# Designing a minibinder against a MaoC-like protein

The target is a MaoC-like domain-containing protein from Hyphomicrobiales.

Target sequence: MHESDIAAFVALSGDDYEAHTDAEVMASSSFGGIIAHGALLVGYMSAAGTKAIRLARERGNDCTPVALGYDRLRFVAPVFPGDELKVTYEVKSVDMERRRSLADVVITNQSGTTVAVAEHVMKWLPK

Starting minibinder: RKYKPASKFGNVKVYKDSDGDFIVDLDGDGVRARARNKDQLKDIIATFLGVDLDDEEVSLLAEAVEAEGVVAFADFVEYLNQ

The two are predicted to dock like this:
């Protein structure tokens, strides 16, 4: 996670809340510095879902999956500039009749601390 | 041969975790799937690997996981293609 990623998300989203923008204010806070948006992290979860789609398509599943949403999404620790994030995307069920998959998505930092969790619902639409 | 060449499956691994569930490691880098039984394993393999194993073949895969601990899916397909 770079400061430029946070700045790009501010510019994209308009979410310029001081926790994401004001280093001086945040230096005196309990966080000690600027933190990334929780919503930015959902973009990384979305990218992991895209990776799962590409793996399936490369191996012959000819469909057009779409994300239906995220259930039980929680941001459970702050993310600072310089943090290195790992996304784990673990499919826990496939419903062939409803054409849905359900995955646990977990983001951890370089210390192994969990920073965000959700369940990702994918719909595997026919092409 | 019955199935696609083994080279199409890269480094996909199948093993059991400590709870006895099957884990299909799809990319070696955080994308994986969990199956609680052979029927779920069959559905995961069809969805993410594009291989529609029959019931006997899924049972052979489950047996190989028990015997070897970790199965390279490419090696299993190569065996089936013989």
């Amino acid at each position: 996670m770079h400061e430029s990623d946070i700045a790009a998300f501010v510019a994209l989203s308009g979410d310029d809340y001081e926790a994401h923008t004001d280093a001086e204010v945040m230096a005196s806070s309990s966080f000690g510095g600027i933190i990334a948006h929780g919503a930015l992290l959902v973009g990384y979860m979305s990218a992991a879902g895209t990776k799962a789609i590409r793996l399936a398509r490369e191996r012959g599943n000819d469909c057009t999956p779409v994300a239906l949403g995220y259930d039980r999404l929680r941001f459970v620790a702050p993310v600072f500039p310089g943090d290195e994030l790992k996304v784990t995307y673990e499919v826990k069920s496939v419903d062939m009749e409803r054409r849905r998959s359900l995955a646990d998505v977990v983001i951890t930092n370089q210390s192994g601390t969990t920073v965000a969790v959700a369940e990702h619902v994918m719909k595997w639409l026919p092409k | 041969r019955k199935y696609k060449p083994a080279s199409k499956f890269g480094n996909v691994k199948v093993y059991k975790d400590s709870d006895g569930d099957f884990i299909v490691d799809l990319d070696g880098d955080g994308v994986r799937a969990r199956a609680r039984n052979k029927d779920q394993l069959k559905d995961i393999i069809a969805t993410f690997l594009g291989v529609d194993l029959d019931d006997e073949e899924v049972s052979l895969l489950a047996e190989a996981v028990e015997a070897e601990g970790v199965v390279a899916f490419a090696d299993f397909v190569e065996y089936l293609n013989q």

Every structure here, and every verdict on whether a swap helps, hurts or preserves binding, is computed rather than measured.

## Round 1: D29N/G30T/T47I

The binder's Asp29 forms a salt bridge with target Lys51, Gly30 pairs backbones with target Tyr89, and Thr47 meets target Asn61 and Trp124. With D29N/G30T/T47I, predicted binding holds.

Asn29 gives up the bridge, Thr30 keeps the pairing, and Ile47 adds contact with target Met96. Losses and gains may cancel. The starting design remains the running best.

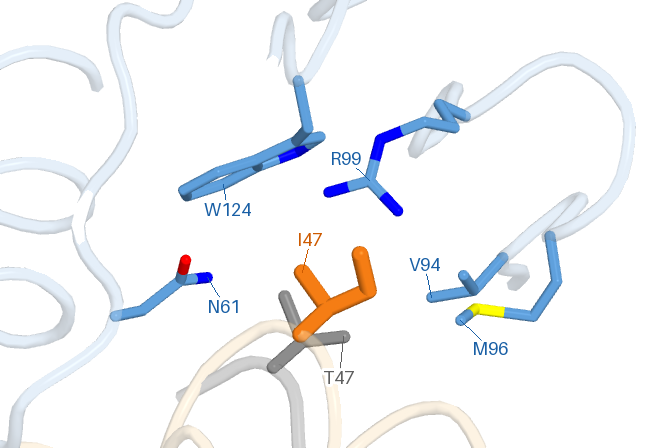
T47I, with the old side chain gray, the new one orange, and target residues including Asn61, Met96 and Trp124 blue. These views use one predicted model apiece and draw its polar contacts as dashes; the text goes by what most predictions agree on, which may be fewer bonds.

## Round 2: D39K/T47L

In the binder's first helix, Asp39 has no lasting target contact, while Thr47 rests against target Trp124. Introduced into this binder, D39K/T47L is predicted to be neutral for binding, and is not kept.

Lys39 also finds no partner. Leu47 preserves threonine's contacts and reaches target Val94, suggesting that this spot accepts a larger hydrophobic group without rewarding it.

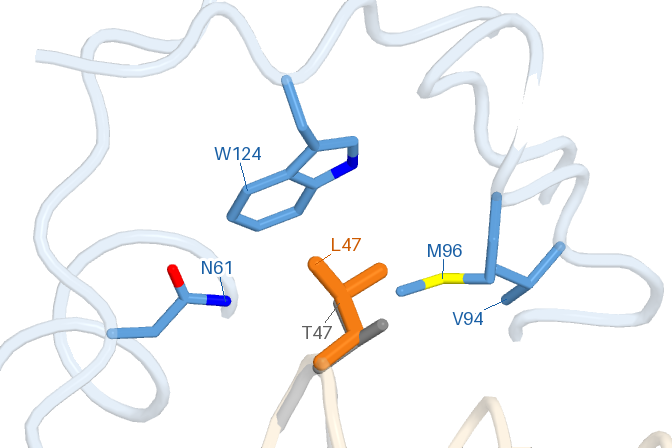
T47L beside target Asn61, Val94, Met96 and Trp124.

## Round 3: V31W/D43M/F48L

The binder's Val31 nestles among target Lys51, Ala52, Leu55 and Tyr89. Its Asp43 touches target Met96, and its Phe48 meets target Val91 and Trp124. Relative to the running best, V31W/D43M/F48L makes the modelled interaction weaker.

Trp31 extends to target Ala48 and Val87, and the other swaps keep their partners, but binder Asp29 loses its salt bridge. The bulky ring may disturb the neighboring loop.

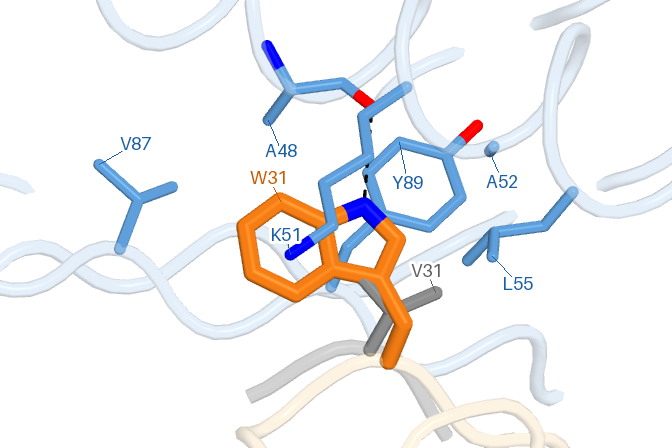
V31W among target Ala48, Lys51, Ala52, Leu55, Val87 and Tyr89.

## Round 4: V12D/R34A

The binder's Val12 grazes target Arg59, while Arg34, on its third strand, forms a salt bridge with target Glu90. For the V12D/R34A variant, we'd expect binding to be weaker than the running best's.

Asp12 gains a bridge to Arg59, but Ala34 cannot make one to Glu90, and binder Asp27 loses its bridge to target Lys51. The new charge pair apparently fails to compensate.

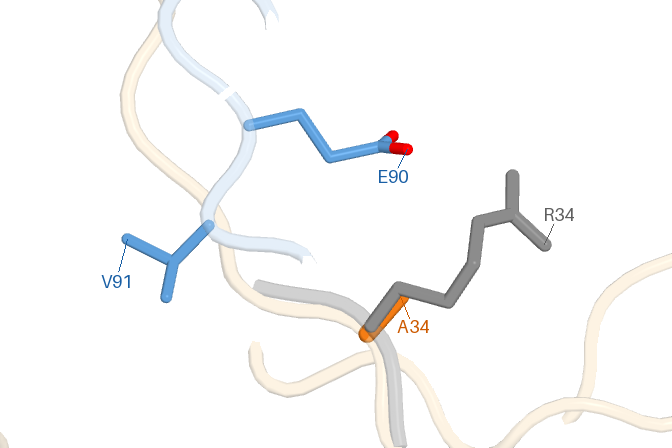
R34A opposite target Glu90 and Val91.

## Round 5: V12A/T47E/G50L

The binder's loop residues Val12 and Gly50 both brush target Arg59, and Thr47 lies against target Trp124. With V12A/T47E/G50L, predicted binding worsens.

Glu47 gains a salt bridge to target Arg99, and Leu50 spreads across target Ala56, Arg59, Gly60 and Asn61. These added contacts don't explain the decline.

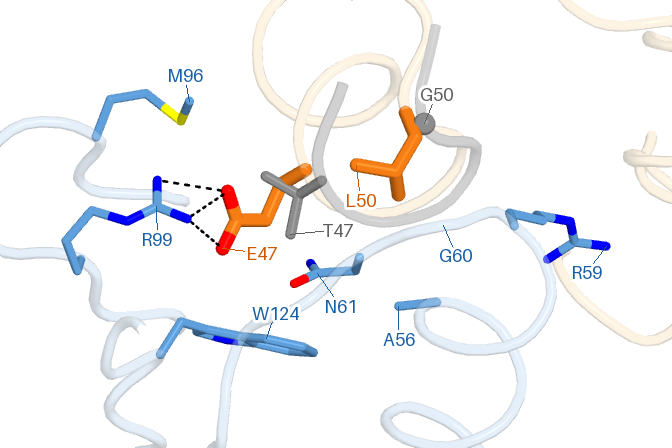
T47E and G50L near target Ala56, Arg59, Asn61, Arg99 and Trp124.

## Round 6: L26G/D43M

The backbone of binder Leu26 hydrogen-bonds to target Arg59, while Asp43 meets target Met96. Introducing L26G/D43M is a large setback for predicted binding.

Met43 adds target Val94, but Gly26 loses its hold, and neighboring Asp27 lets go of target Lys51 and Leu55. Glycine may leave this binder loop too flexible.

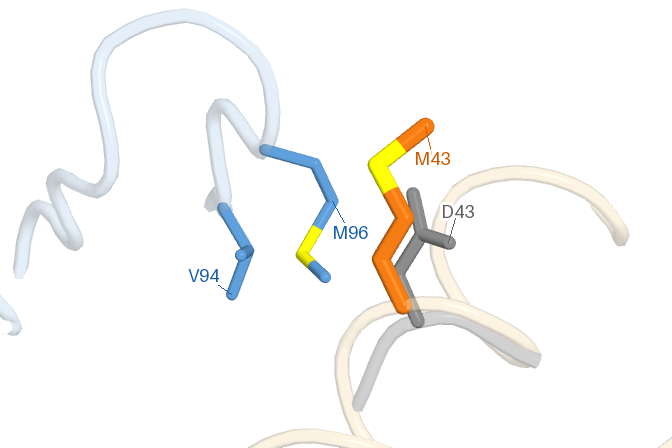
D43M beside target Val94 and Met96.

## Round 7: K4R/R32A/R34Q

The binder's Lys4 hydrogen-bonds to the backbone of target Arg59, and its Arg32 and Arg34 both pair with target Glu90. Relative to the running best, K4R/R32A/R34Q weakens the computed interaction.

Arg4 disengages. The strand's backbone bonds survive and Gln34 finds target Lys92, but Glu90 is left without a positive partner on the binder, a plausible cost.

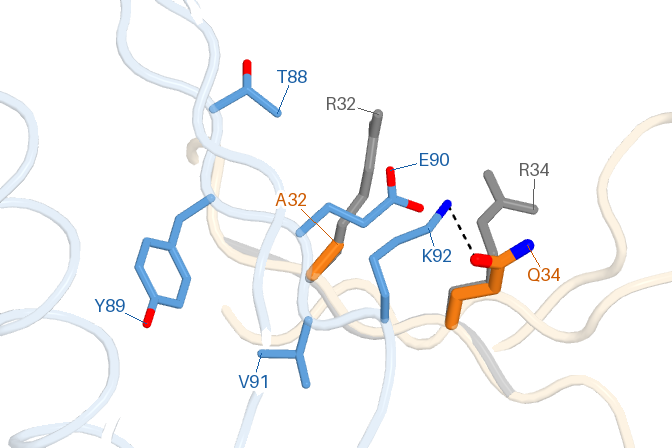
R32A and R34Q along the target strand from Thr88 to Lys92.

## Round 8: R34G/T47S

The binder's Arg34 engages target Glu90 and Val91, and Thr47 engages target Asn61 and Trp124. For R34G/T47S, we'd expect binding far weaker than the running best's.

The variant cannot be placed reliably on the target, so its contacts are unknown. Glycine removes a charge and favors strands poorly, either of which could contribute.

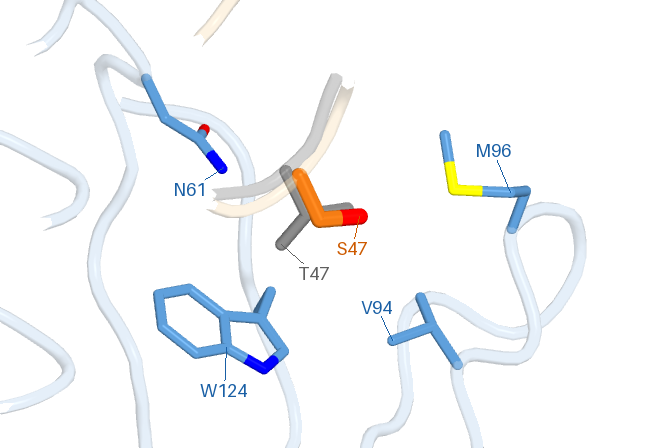
T47S with target Asn61, Val94, Met96 and Trp124.

## Round 9: K4Y/D43F

The binder's Lys4 reaches the backbone of target Arg59, and Asp43 sits against target Met96. With K4Y/D43F, predicted binding worsens sharply.

Tyr4 has no stable partner, while Phe43 covers target Val94 and Met96. The contacts don't readily account for so large a drop.

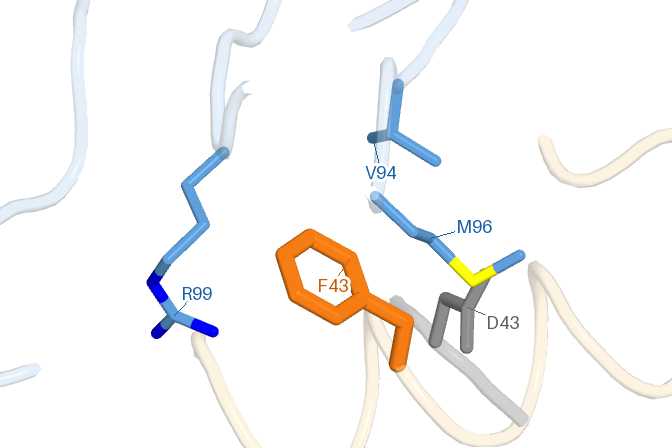
D43F near target Val94, Met96 and Arg99.

## Round 10: R34W/F48R

The binder's Arg34 pairs with target Glu90, and Phe48 leans on target Val91 and Trp124. Introduced together, R34W/F48R are predicted to be a major setback for binding.

No dependable bound arrangement emerges. Removing a salt bridge while pushing a charge into a hydrophobic patch is a likely cause.

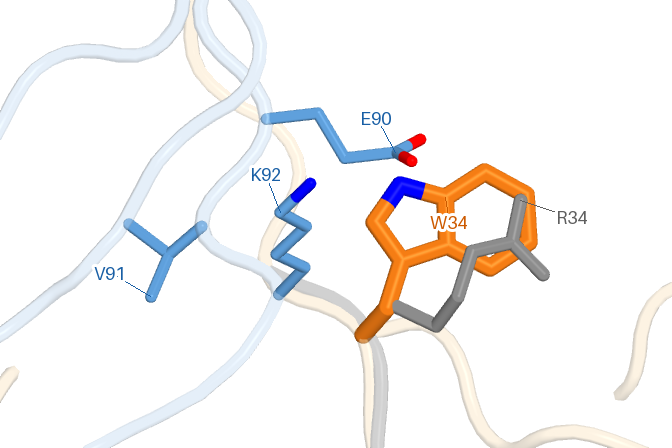
R34W, overlaid on the earlier design's pose, beside target Glu90, Val91 and Lys92.

## Round 11: D27N/V31D/R32L

The binder's Asp27 and Arg32 form salt bridges with target Lys51 and Glu90 respectively, and Val31 sits between the target's helix and strand. Relative to the running best, D27N/V31D/R32L makes the predicted interaction far weaker.

Asp31 takes over the Lys51 bridge but abandons valine's hydrophobic contacts. Asn27 turns to target Arg59, Leu32 loses Glu90, and binder Gly30 unpairs from target Tyr89. A charge at position 31 may pry the strands apart.

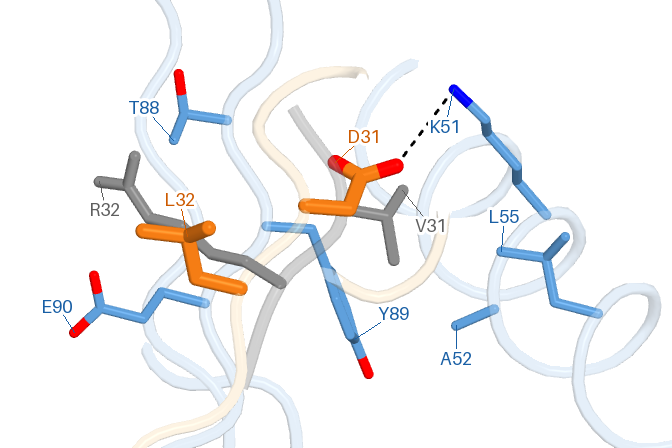
V31D and R32L near target Lys51, Leu55, Tyr89 and Glu90.

## Round 12: K8L/F9Y/R32S

The binder's loop residues Lys8 and Phe9 only skim target Arg59, while Arg32 pairs with target Glu90. For K8L/F9Y/R32S, we'd expect binding stronger than the running best's.

Leu8 and Tyr9 both settle against Arg59. Ser32 loses the salt bridge but keeps its backbone bonds to target Tyr89 and Val91. Closer packing and less positive charge around Arg59 may explain the gain, though no swap is tested alone. All three carry forward into the new running best.

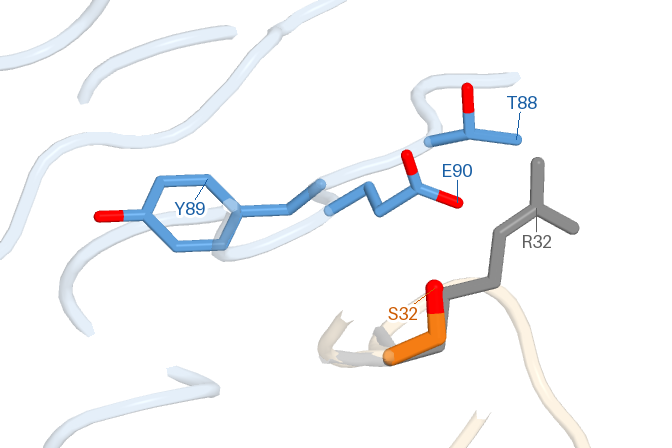
R32S opposite target Thr88, Tyr89 and Glu90.

## Round 13: Y9D/G30H/A33V

The binder's Tyr9 rests on target Arg59, Gly30 pairs with target Tyr89, and Ala33 touches target Val91. With Y9D/G30H/A33V, computed binding falls steeply.

His30 adds target Lys86 and Val33 keeps Val91, but Asp9 disengages, and binder Lys4, Leu8 and Leu26 also lose contacts with Arg59. The unravelling of that cluster probably matters most.

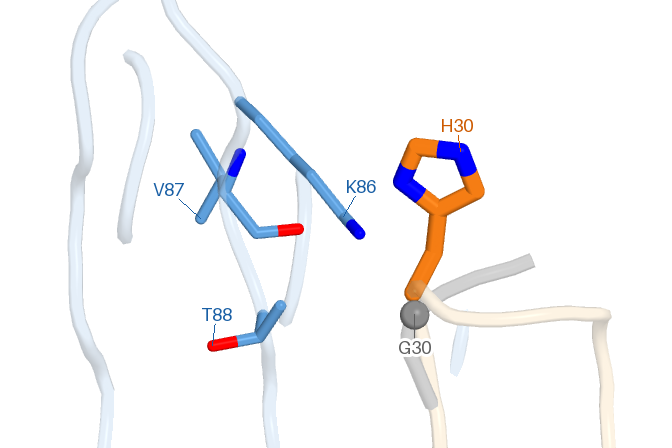
G30H beside target Lys86, Val87 and Thr88.

## Round 14: I23V/A33L

Ile23, on the binder's second strand, lightly touches target Glu90, and Ala33 faces target Val91. Introduced into this binder, I23V/A33L is a setback for predicted binding.

Val23 falls out of contact, while Leu33 still meets Val91. Leucine may crowd the paired strands, which would also fit the previous round's valine, but neither is tested alone.

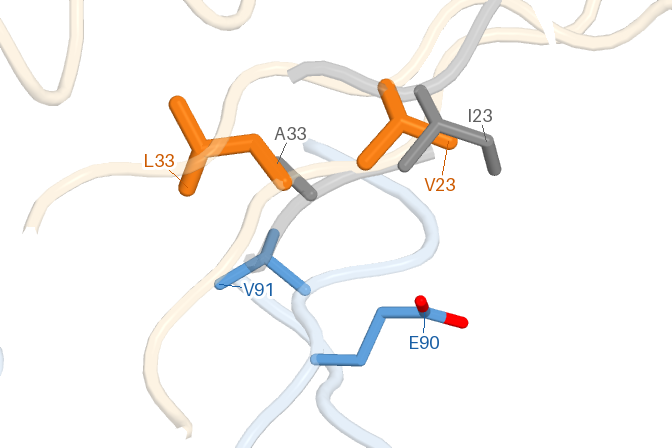
A33L and I23V near target Glu90 and Val91.

## Round 15: K4M/I23V/D29L

The binder's Lys4 bonds to target Arg59, Ile23 grazes target Glu90, and Asp29 holds target Lys51 through both charge and backbone. Relative to the running best, K4M/I23V/D29L makes the modelled interaction weaker.

Met4 only brushes Arg59, and Val23 and Leu29 have no lasting partners. Since the Asn29 variant held level without the salt bridge, polarity may matter more than charge there.

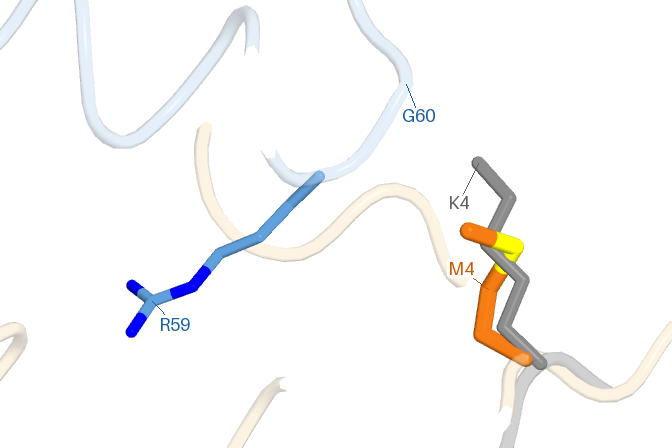
K4M near target Arg59 and Gly60.

## Round 16: K4P/G50S

The binder's Lys4 bonds to the backbone of target Arg59, a residue that Gly50, just past the first helix, scarcely reaches. For K4P/G50S, we'd expect stronger binding than the running best's.

Pro4 makes no regular contact, but Ser50 hydrogen-bonds to the backbones of target Arg59 and Asn61 and nestles against target Gly60. Binder Leu8 also gains a backbone bond to Arg59. A small hydroxyl side chain seems to suit this target loop, though proline may contribute too. Both swaps join the running best.

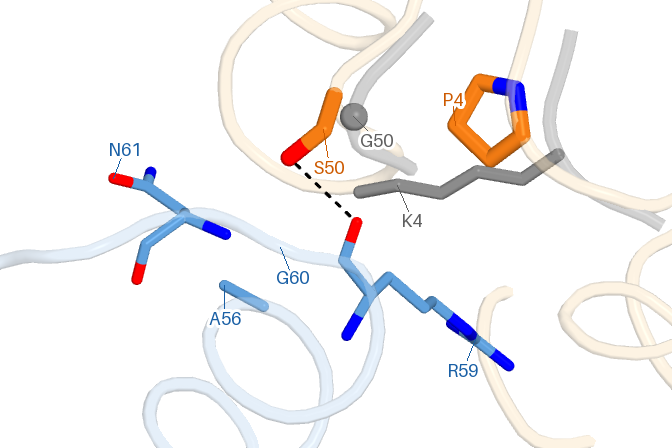
G50S and K4P around target Ala56, Arg59, Gly60 and Asn61.

## Round 17: Y9W/L49K

The binder's Tyr9 and Leu49 both lie against target Arg59. With Y9W/L49K, predicted binding worsens greatly.

Trp9 keeps that contact and adds a backbone bond, but Lys49 puts a positive charge beside the arginine. Binder Leu8 and Leu26 lose contacts there, and Asp27 loses its salt bridge. Repulsion, perhaps compounded by tryptophan's bulk, is a likely cause.

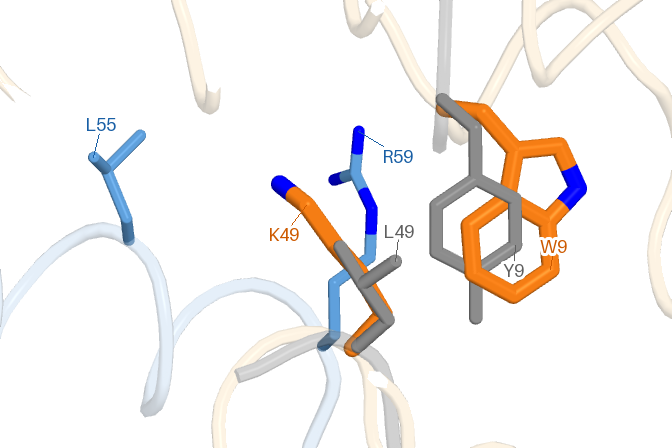
L49K and Y9W beside target Leu55 and Arg59.

## Round 18: L26E/L49W

The binder's Leu26 holds target Arg59 through its backbone, and Leu49 presses against the same residue. Introducing L26E/L49W is a severe setback for computed binding.

Glu26 forms a salt bridge with Arg59, and Trp49 stays in contact. However, binder Asp27 releases target Lys51 and Leu55, and binder Ser50 loses its bond to Arg59. The new side chains may distort an already close fit.

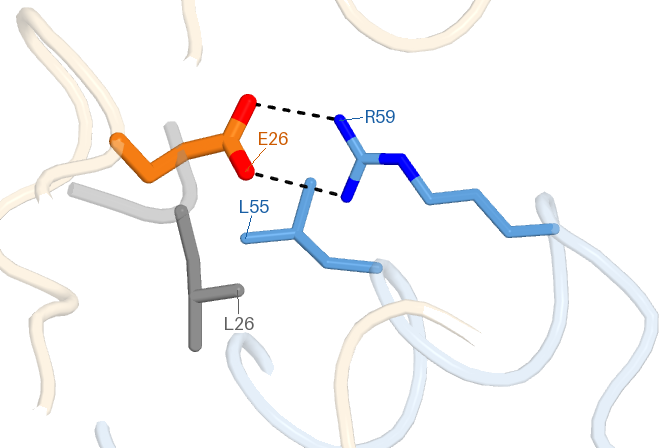
L26E next to target Leu55 and Arg59.

## Round 19: L8M/L26P/D27N

The binder's Leu8 and Leu26 make backbone bonds to target Arg59, and Asp27 pairs with target Lys51. Relative to the running best, L8M/L26P/D27N makes the predicted interaction much weaker.

Met8 touches Arg59 without the bond, Pro26 shifts to target Leu55, and Asn27 detaches, as does binder Leu49. Proline may reshape the loop just as asparagine removes its charge anchor.

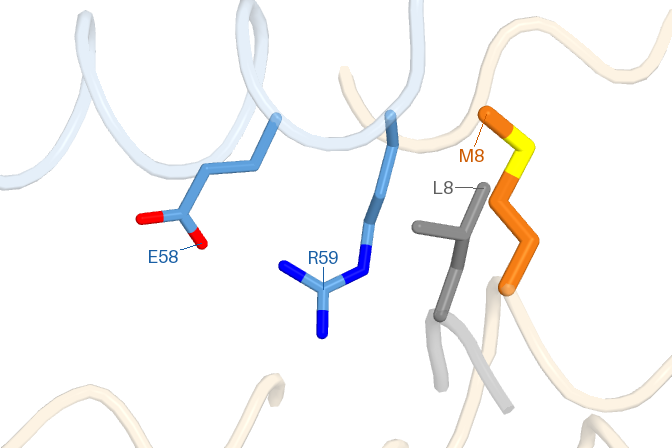
L8M beside target Glu58 and Arg59.

## What this target wants

The overall best design comes from round 16 and carries K4P/K8L/F9Y/R32S/G50S. It is predicted to bind far better than the start, with a confidently modelled interface.

Final sequence: RKYPPASLYGNVKVYKDSDGDFIVDLDGDGVSARARNKDQLKDIIATFLSVDLDDEEVSLLAEAVEAEGVVAFADFVEYLNQ

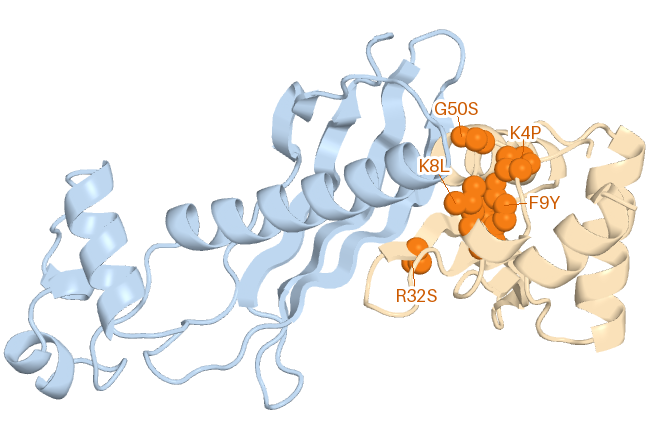
The final complex, with the target pale blue, the binder pale orange, and side chains that differ from the start as orange spheres.

The predictions favor a binder whose residues 30 to 34 pair backbones with target Tyr89 and Val91. That stretch does best with a compact hydrophobic Val31, a small Ala33, and Arg34 facing target Glu90, while serine suffices at position 32. On the binder's helix, aromatic Phe48 covers target Val91 and Trp124, and position 47 appears to tolerate isoleucine or leucine.

They also favor surrounding target Arg59 with uncharged binder residues: Leu8, Tyr9 and Leu49 for packing, Leu26 for its backbone bond, and a small, polar Ser50 for the target's backbone. Nearby, acidic Asp27 and Asp29 on the binder hold target Lys51, and every variant that loses the Asp27 bridge is predicted to bind worse.

Because swaps always come in groups, the warnings are inferences. The predictions argue against charges at binder positions 9, 31, 48 and 49, extra bulk at 31 and 33, and replacing Leu26 or Arg34. They also give no reason to trade these anchors for new contacts elsewhere.